# Shaping a helical minibinder against a Spo0A C-terminal domain

The starting design was a helical minibinder of 74 residues with no reliably predicted position on its target, a Sporulation initiation factor Spo0A C-terminal domain-containing protein from Clostridia. Every structure and binding effect described here was computed, not measured.

Target sequence: MNIVDRIYDALKTLGIRRTYKGYYYVADAVYLVMSDASMLLYISKDLYPKVARMHDTSINCVERNIRTIVSSCWQSEYVKNLELMAGIPLYRKPTSGEFIDILSSYLLVKRA

Starting binder sequence: MSEKELGRAILDIILSLYIDAKYVEKENPKLSKKFLEKAISVYEKYIKYFGPNSAEGEVMQSIVKKAKKLLKAQ

In silico complex, binder last:
């Protein structure tokens, strides 16, 4: 299974569906961080600009729609799966950067 | 298939090879090296025909730079 399909499967287990505007944005953010984790240090200057350019949209649009995804997951019954991916309990809603880090780190360790 | 669709498909292949190389790096360094070399080869063929002048091409280039650094360190 290729890397993109594995990202989509992870989003599915978090209850994140293709009808969310940010679905493909967060998928590509995870994808880029899997290629270069240092982008997590430069979200506004590097990660989000690249995602925005890949989707021909604005940085603000990417940021808002990923934040909505994170909030939706946090408020859902699927948040337990996010904790399993993180390997630790989550006592507060993660930032968008933390969410992307959790998914990208999980996918780099799990190969199935 | 459009140039953008092909660029994305090639990027997906290159990233998958790079991540697989990182995954097996310690347990099978020979296989890791082969994956890195393949990623570079795929990139060089793509850029020869289409150039690097897209968002996807820039990401490919970044991955390939890392792959080349890893190969030099060996």
């Amino acid at each position: 299974m290729n890397i993109v399909d594995r990202i989509y499967d992870a989003l599915k287990t978090l209850g994140i569906r293709r009808t969310y505007k940010g679905y493909y944005y967060v998928a590509d953010a995870v994808y880029l961080v899997m290629s270069d984790a240092s982008m997590l240090l430069y979200i506004s200057k590097d990660l989000y600009p690249k995602v925005a350019r890949m989707h021909d949209t604005s940085i603000n649009c990417v940021e808002r729609n990923i934040r909505t995804i994170v909030s939706s997951c946090w408020q859902s019954e699927y948040v337990k799966n996010l904790e399993l991916m993180a390997g630790i309990p989550l006592y507060r809603k993660p930032t968008s950067g933390e969410f992307i880090d959790i998914l990208s780190s999980y996918l780099l360790v799990k190969r199935a | 298939m459009s140039e953008k669709e092909l660029g994305r498909a090639i990027l997906d292949i290159i990233l998958s090879l790079y991540i697989d190389a990182k995954y097996v790096e310690k347990e099978n360094p020979k296989l890791s090296k082969k994956f890195l070399e393949k990623a570079i080869s795929v990139y060089e063929k793509y850029i020869k025909y289409f150039g690097p002048n897209s968002a996807e091409g820039e990401v490919m280039q970044s991955i390939v730079k890392k792959a080349k650094k890893l190969l030099k360190a060996q």

Each step made one edit to the binder and was compared with the best design so far.

## Binder helices 1 and 3

The first step, Y23K, replaced an aromatic residue in helix 1 that had no assignable contacts. Computed binding went down, and the edit was dropped. The binder still lacked a dependable pose, so no contact could explain the loss.

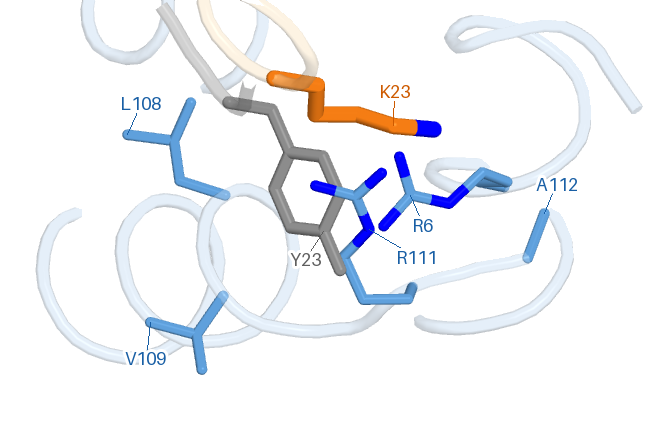
Y23K near target Arg6, Leu108 and Arg111, with the old side chain in gray, the new one in orange and target residues in blue. Here and below, any dashes link polar atoms that lie close in one sampled model; a bond that most other predictions lack is treated as absent in the text.

K4L put leucine in place of Lys4, another helix 1 residue without a known partner. The modelled interaction got weaker. The placement remained uncertain, as did the cause.

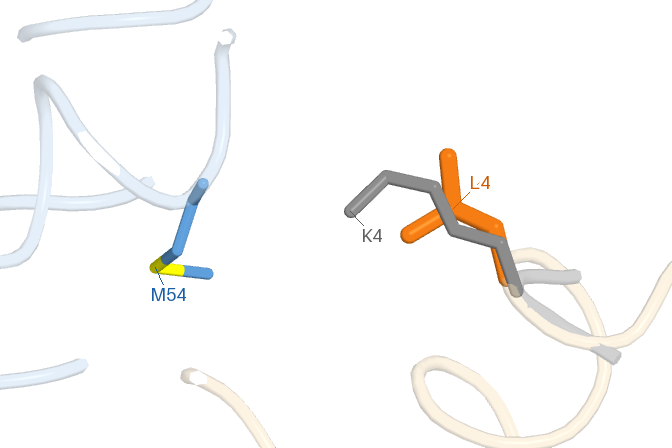
K4L beside target Met54.

In helix 3, A55I enlarged an alanine whose contacts were equally undefined. Computed binding rose sharply, and this became the best design so far. The binder now had a defined pose, with Ile55 resting against target Lys50, Arg53 and Met54. Methionine and the hydrocarbon stems of lysine and arginine can form a nonpolar patch, which isoleucine probably covered better than alanine.

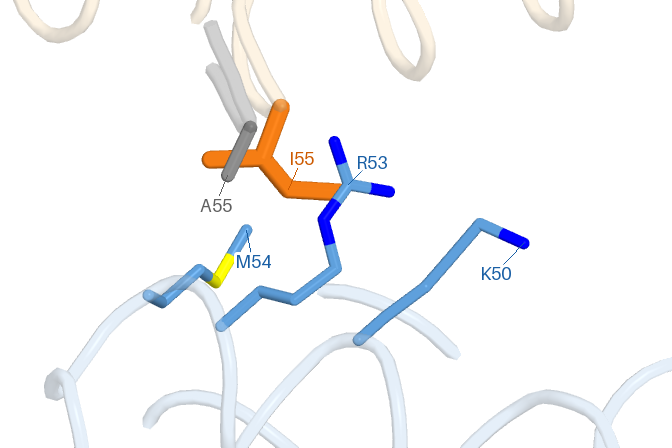
A55I with target Lys50, Arg53 and Met54.

Next door, E56F replaced a glutamate that made no consistent contact. The edit was predicted to be very harmful. Phe56 reached target Met54, but the binder shifted, and its Arg8, Leu11 and Asp12 lost interactions with target Tyr31. Accommodating the ring apparently cost more than the new contacts returned.

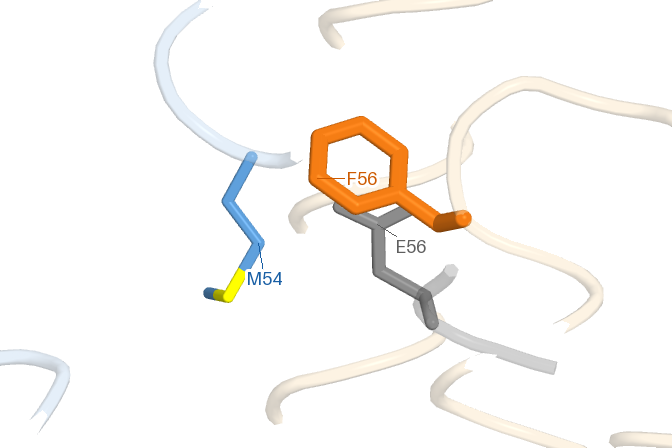
E56F beside target Met54.

## Helix 1 and the target's chain ends

S16A removed the hydroxyl from a serine that only grazed target Ile3. Computed binding hardly moved, and serine was retained. Alanine made the same light contact, suggesting that the hydroxyl contributed little in this design.

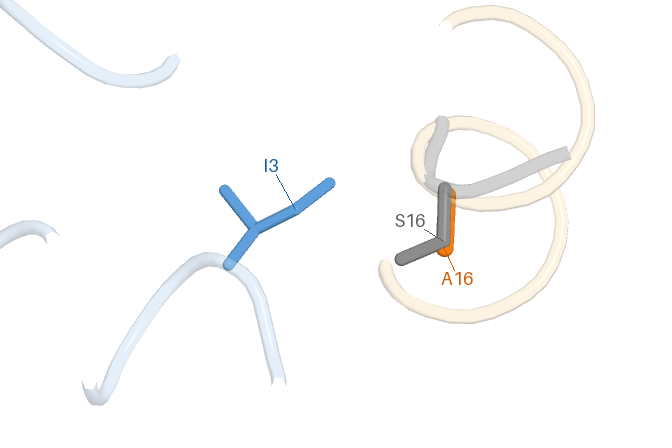
S16A beside target Ile3.

Y23R altered the binder's Tyr23, which now lay against target Arg111. By the model, the variant was less likely to bind. Arg23 hydrogen-bonded to the backbone of target Leu107, Leu108 and Lys110, but sat close to the positive target Arg6. Salt bridges from binder Asp20 to target Arg111 and from binder Lys66 to target Asp36 also disappeared. Charge repulsion was a plausible cause, consistent with the earlier lysine result.

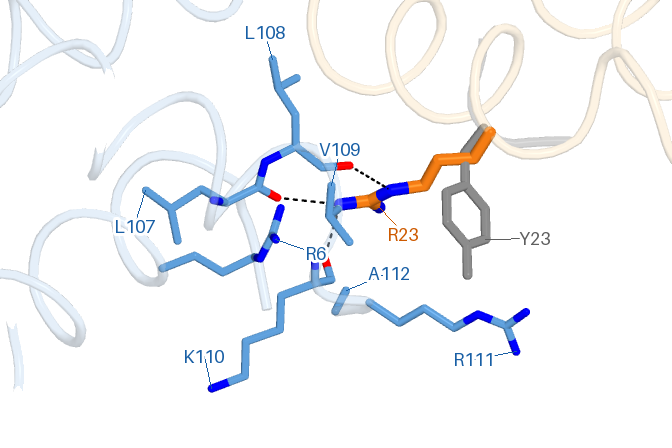
Y23R among target Arg6, Leu107, Leu108, Lys110 and Arg111.

## The central face and its borders

Binder Leu15 nestled against target Ile3, Tyr31 and Ser35, and L15I exchanged it for its isomer. The modelled interaction became much weaker. Ile15 kept Tyr31 and Ser35 but no longer touched Ile3. Isoleucine branches closer to the backbone, so it probably could not fill the same space.

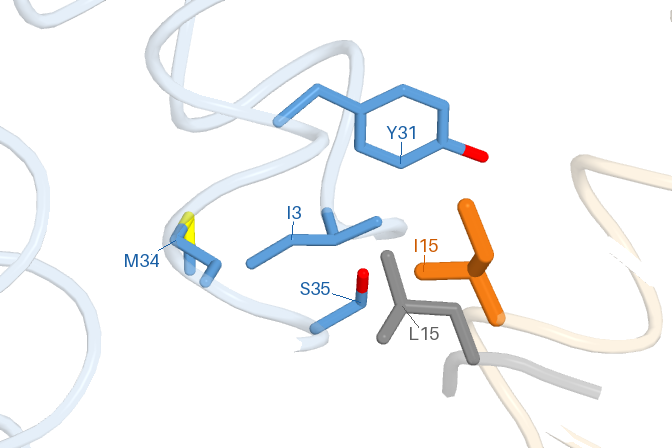
L15I with target Ile3, Tyr31, Met34 and Ser35.

S16Y placed a large ring where serine had brushed target Ile3. Computed binding fell steeply. Tyr16 lay against target Met1, Asn2 and Ile3 and hydrogen-bonded to their backbone, while binder Ile19 lost its contact with Ile3. Since alanine had been tolerated, the likely problem was bulk disturbing the neighboring packing.

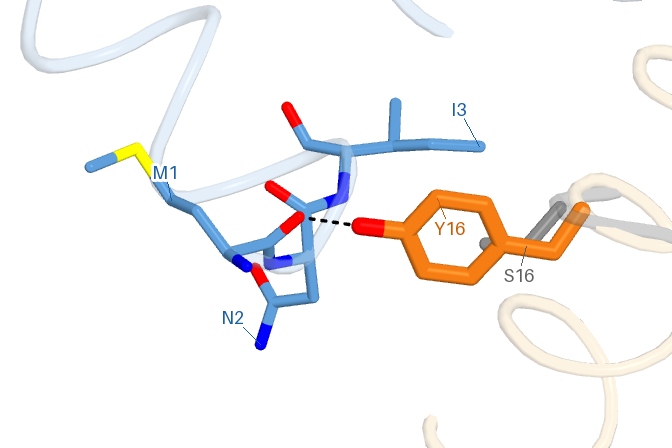
Target Met1, Asn2 and Ile3 around S16Y.

L15E introduced a negative charge at the leucine touching target Ile3, Tyr31 and Ser35. The model judged this variant far less likely to bind. No reliable pose remained, perhaps because a carboxylate is costly to bury on a largely nonpolar surface. Together with L15I, this suggested that both shape and hydrophobicity mattered here.

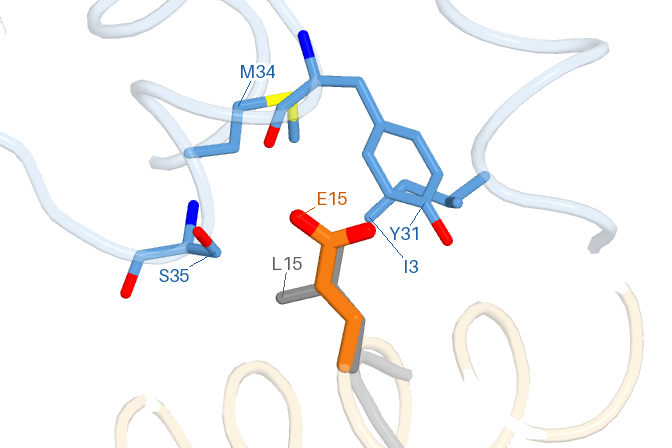
L15E laid onto the earlier design's pose, with target Ile3, Tyr31, Met34 and Ser35.

With I55N, a polar amide replaced the isoleucine covering target Lys50, Arg53 and Met54. Predicted binding dropped heavily. As with alanine at this position, the binder had no settled placement, supporting the idea that a sizeable nonpolar side chain anchored helix 3.

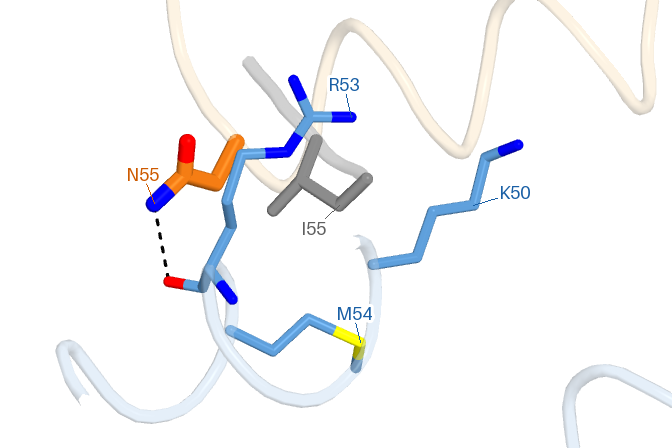
I55N with target Lys50, Arg53 and Met54.

L11Q changed a helix 1 leucine that leaned on target Tyr31. This was predicted to do great harm. Gln11 still touched Tyr31 and added a hydrogen bond to it. Binder Tyr23 gained contacts too, while Lys66 lost a hydrogen bond to the backbone of target Ser35. The new bonds may not have repaid the cost of drawing an amide out of water.

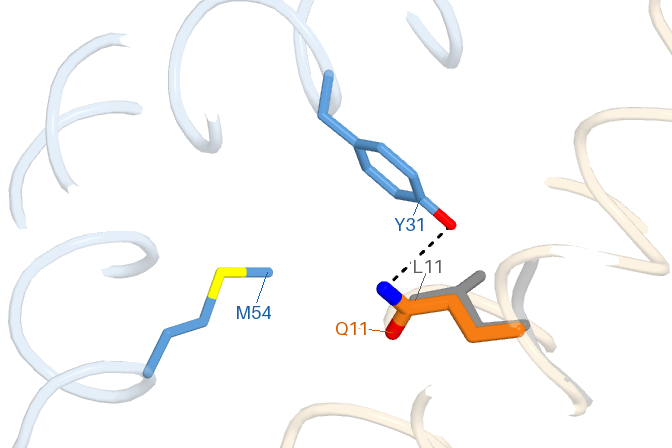
L11Q near target Tyr31 and Met54.

## The edge near target Arg6 and Leu108

D20E lengthened the helix 1 aspartate that formed a salt bridge with target Arg111. The modelled interaction got stronger, and the edit joined A55I in the best design so far. Glu20 paired with target Arg6 instead and lay against Met1. Binder Tyr23 left Arg111 and hydrogen-bonded to Arg6 and the Leu107 backbone, while Ser16 bonded to the backbone of target Ile3. Binder Ile19 lost touch with Leu108. The extra methylene seemingly allowed this whole edge to settle more favorably.

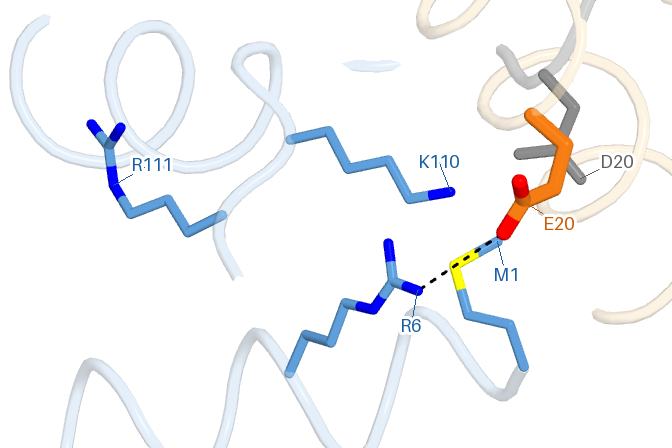
D20E with target Met1, Arg6, Lys110 and Arg111.

K22I replaced a helix 1 lysine that had no lasting partner. The edit was predicted to be harmless but brought no gain, so lysine stayed. Ile22 only skimmed target Leu108, probably burying too little surface to matter.

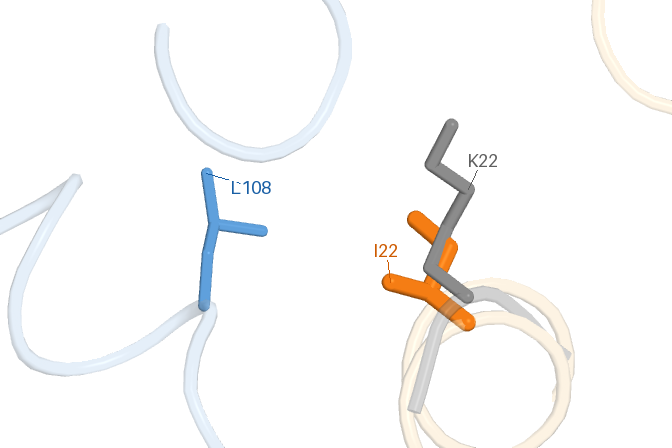
K22I beside target Leu108.

## Around target Asp28 and Tyr31

Binder Arg8 formed a salt bridge with target Asp28 and lay along Tyr31. With R8H, computed binding went far down. His8 hydrogen-bonded to Asp28, but the salt bridge and Tyr31 packing were gone. The bridge from binder Glu20 to target Arg6 and a backbone hydrogen bond from binder Asn53 to target Arg53 also vanished. Shorter and mostly uncharged, histidine likely could not match arginine's reach or attraction.

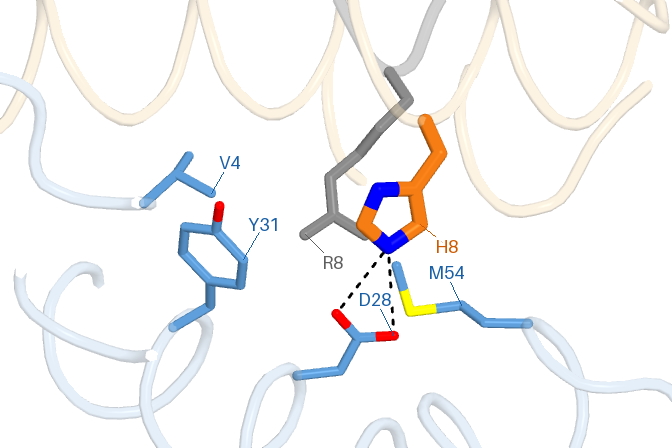
R8H with target Val4, Asp28, Tyr31 and Met54.

One helical turn along, D12I replaced an aspartate that touched target Tyr31 and made both side-chain and backbone hydrogen bonds with it. The variant was much less likely to bind, by the model. Ile12 kept the packing and backbone bond and reached target Val4, but could not make the side-chain bond. Binder Arg8 and Leu11 came off Tyr31 as Ser16 and Ile19 engaged it, and Leu15 lost target Ile3. The branched nonpolar residue may have unsettled the helix's fit.

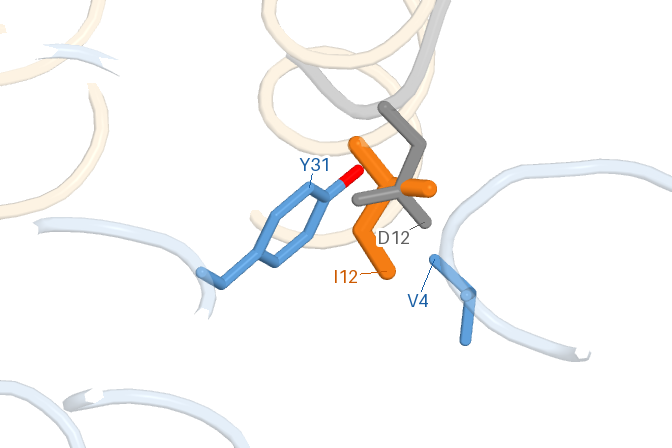
D12I with target Val4 and Tyr31.

## Helix 2 and the interface margins

E37R reversed a charge in helix 2, where glutamate had no regular contact with the target. Computed binding stayed about level, and the edit was not kept. Arg37 found no partner either. The bridge from binder Glu20 to target Arg6 disappeared, suggesting that this pair alone did not explain the benefit of D20E.

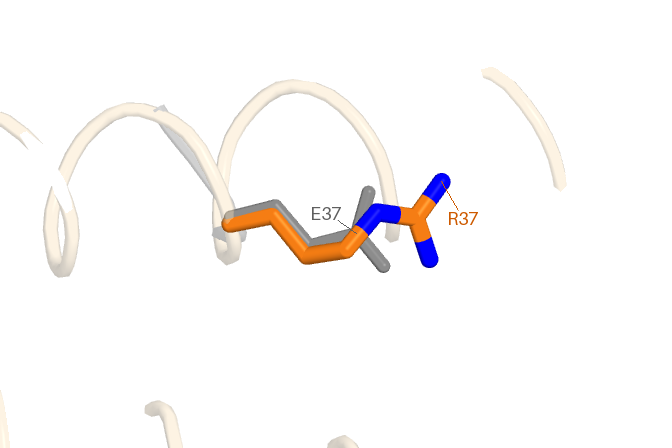
E37R, with no target residue close enough to be drawn.

Y23I removed a ring that touched target Arg6, Leu108, Val109 and Lys110 and whose hydroxyl bonded to Arg6 and the Leu107 backbone. The modelled interaction was essentially unchanged, and tyrosine stayed. Ile23 retained Leu108 and Lys110. Binder Arg8, Leu11 and Asp12 lost interactions with target Tyr31, while Ser16 gained contacts with Ile3 and Tyr31, and Tyr18 with Ser35. Position 23 thus seemed to tolerate an uncharged substitute. Losses at Tyr31 could apparently be offset, so they probably did not fully explain the E56F and D12I results.

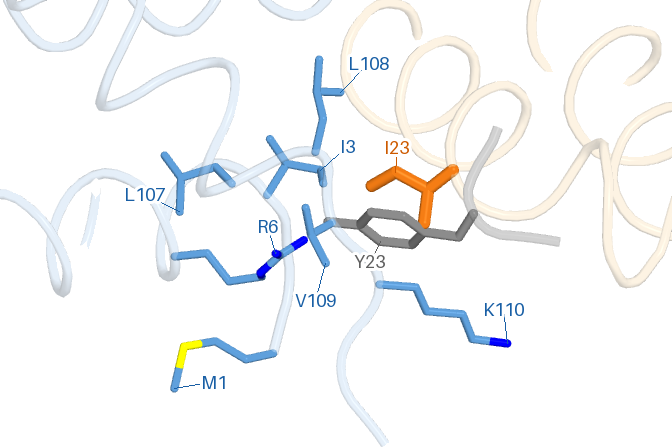
Y23I among target Arg6, Leu107, Leu108, Val109 and Lys110.

S62H enlarged a helix 3 serine lying just within reach of target Asp36. Predicted binding declined sharply. His62 made equally slight contact, while binder Glu20 lost its bridge to target Arg6 and binder Asn53 its backbone bond to target Arg53. The ring may have nudged the binder out of position, but the local contacts did not explain so large a loss.

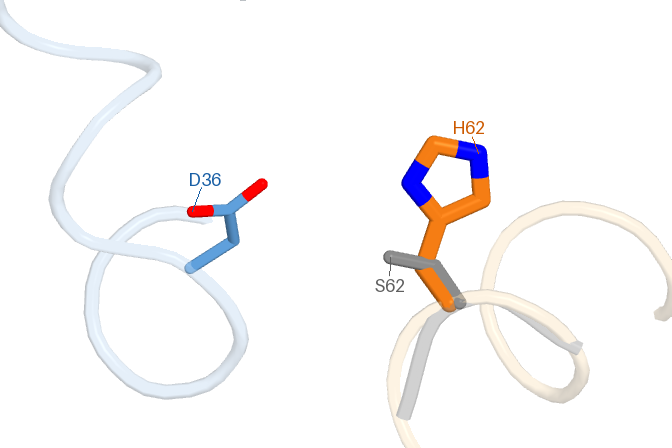
S62H beside target Asp36.

## What the target wants from a binder

The best design overall carried A55I and D20E. It had a confidently predicted interface and much stronger computed binding than the start.

Final binder sequence: MSEKELGRAILDIILSLYIEAKYVEKENPKLSKKFLEKAISVYEKYIKYFGPNSIEGEVMQSIVKKAKKLLKAQ

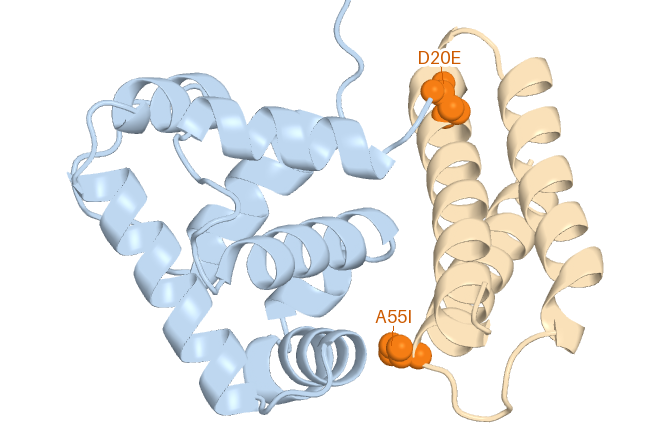
The whole final complex, with the target in pale blue, the binder in pale orange and the A55I and D20E side chains as orange spheres.

The predictions favored two nonpolar anchors: isoleucine at binder position 55, against target Lys50, Arg53 and Met54, and leucine at 15, spanning target Ile3, Tyr31 and Ser35. Around Tyr31, they favored leucine at 11, a hydrogen-bonding aspartate at 12, and arginine at 8, which also paired with target Asp28. Near target Arg6, they preferred glutamate to aspartate at 20 and accepted tyrosine or isoleucine at 23.

Binder Ile19, Val59 and Ile63 added packing against target Met34, Leu32 and Ser35, respectively, while binder Glu58 and Lys66 paired with target Arg53 and Asp36. None of these binder residues was edited, so their importance remained untested.

The predictions argued against polar substitutions at binder positions 11, 15 and 55, isoleucine at 12 or 15, positive charge at 23, and bulky rings at 16, 56 and 62. Several variants gained contacts yet lost computed binding, suggesting that a new side chain must also suit the fit of its neighbors.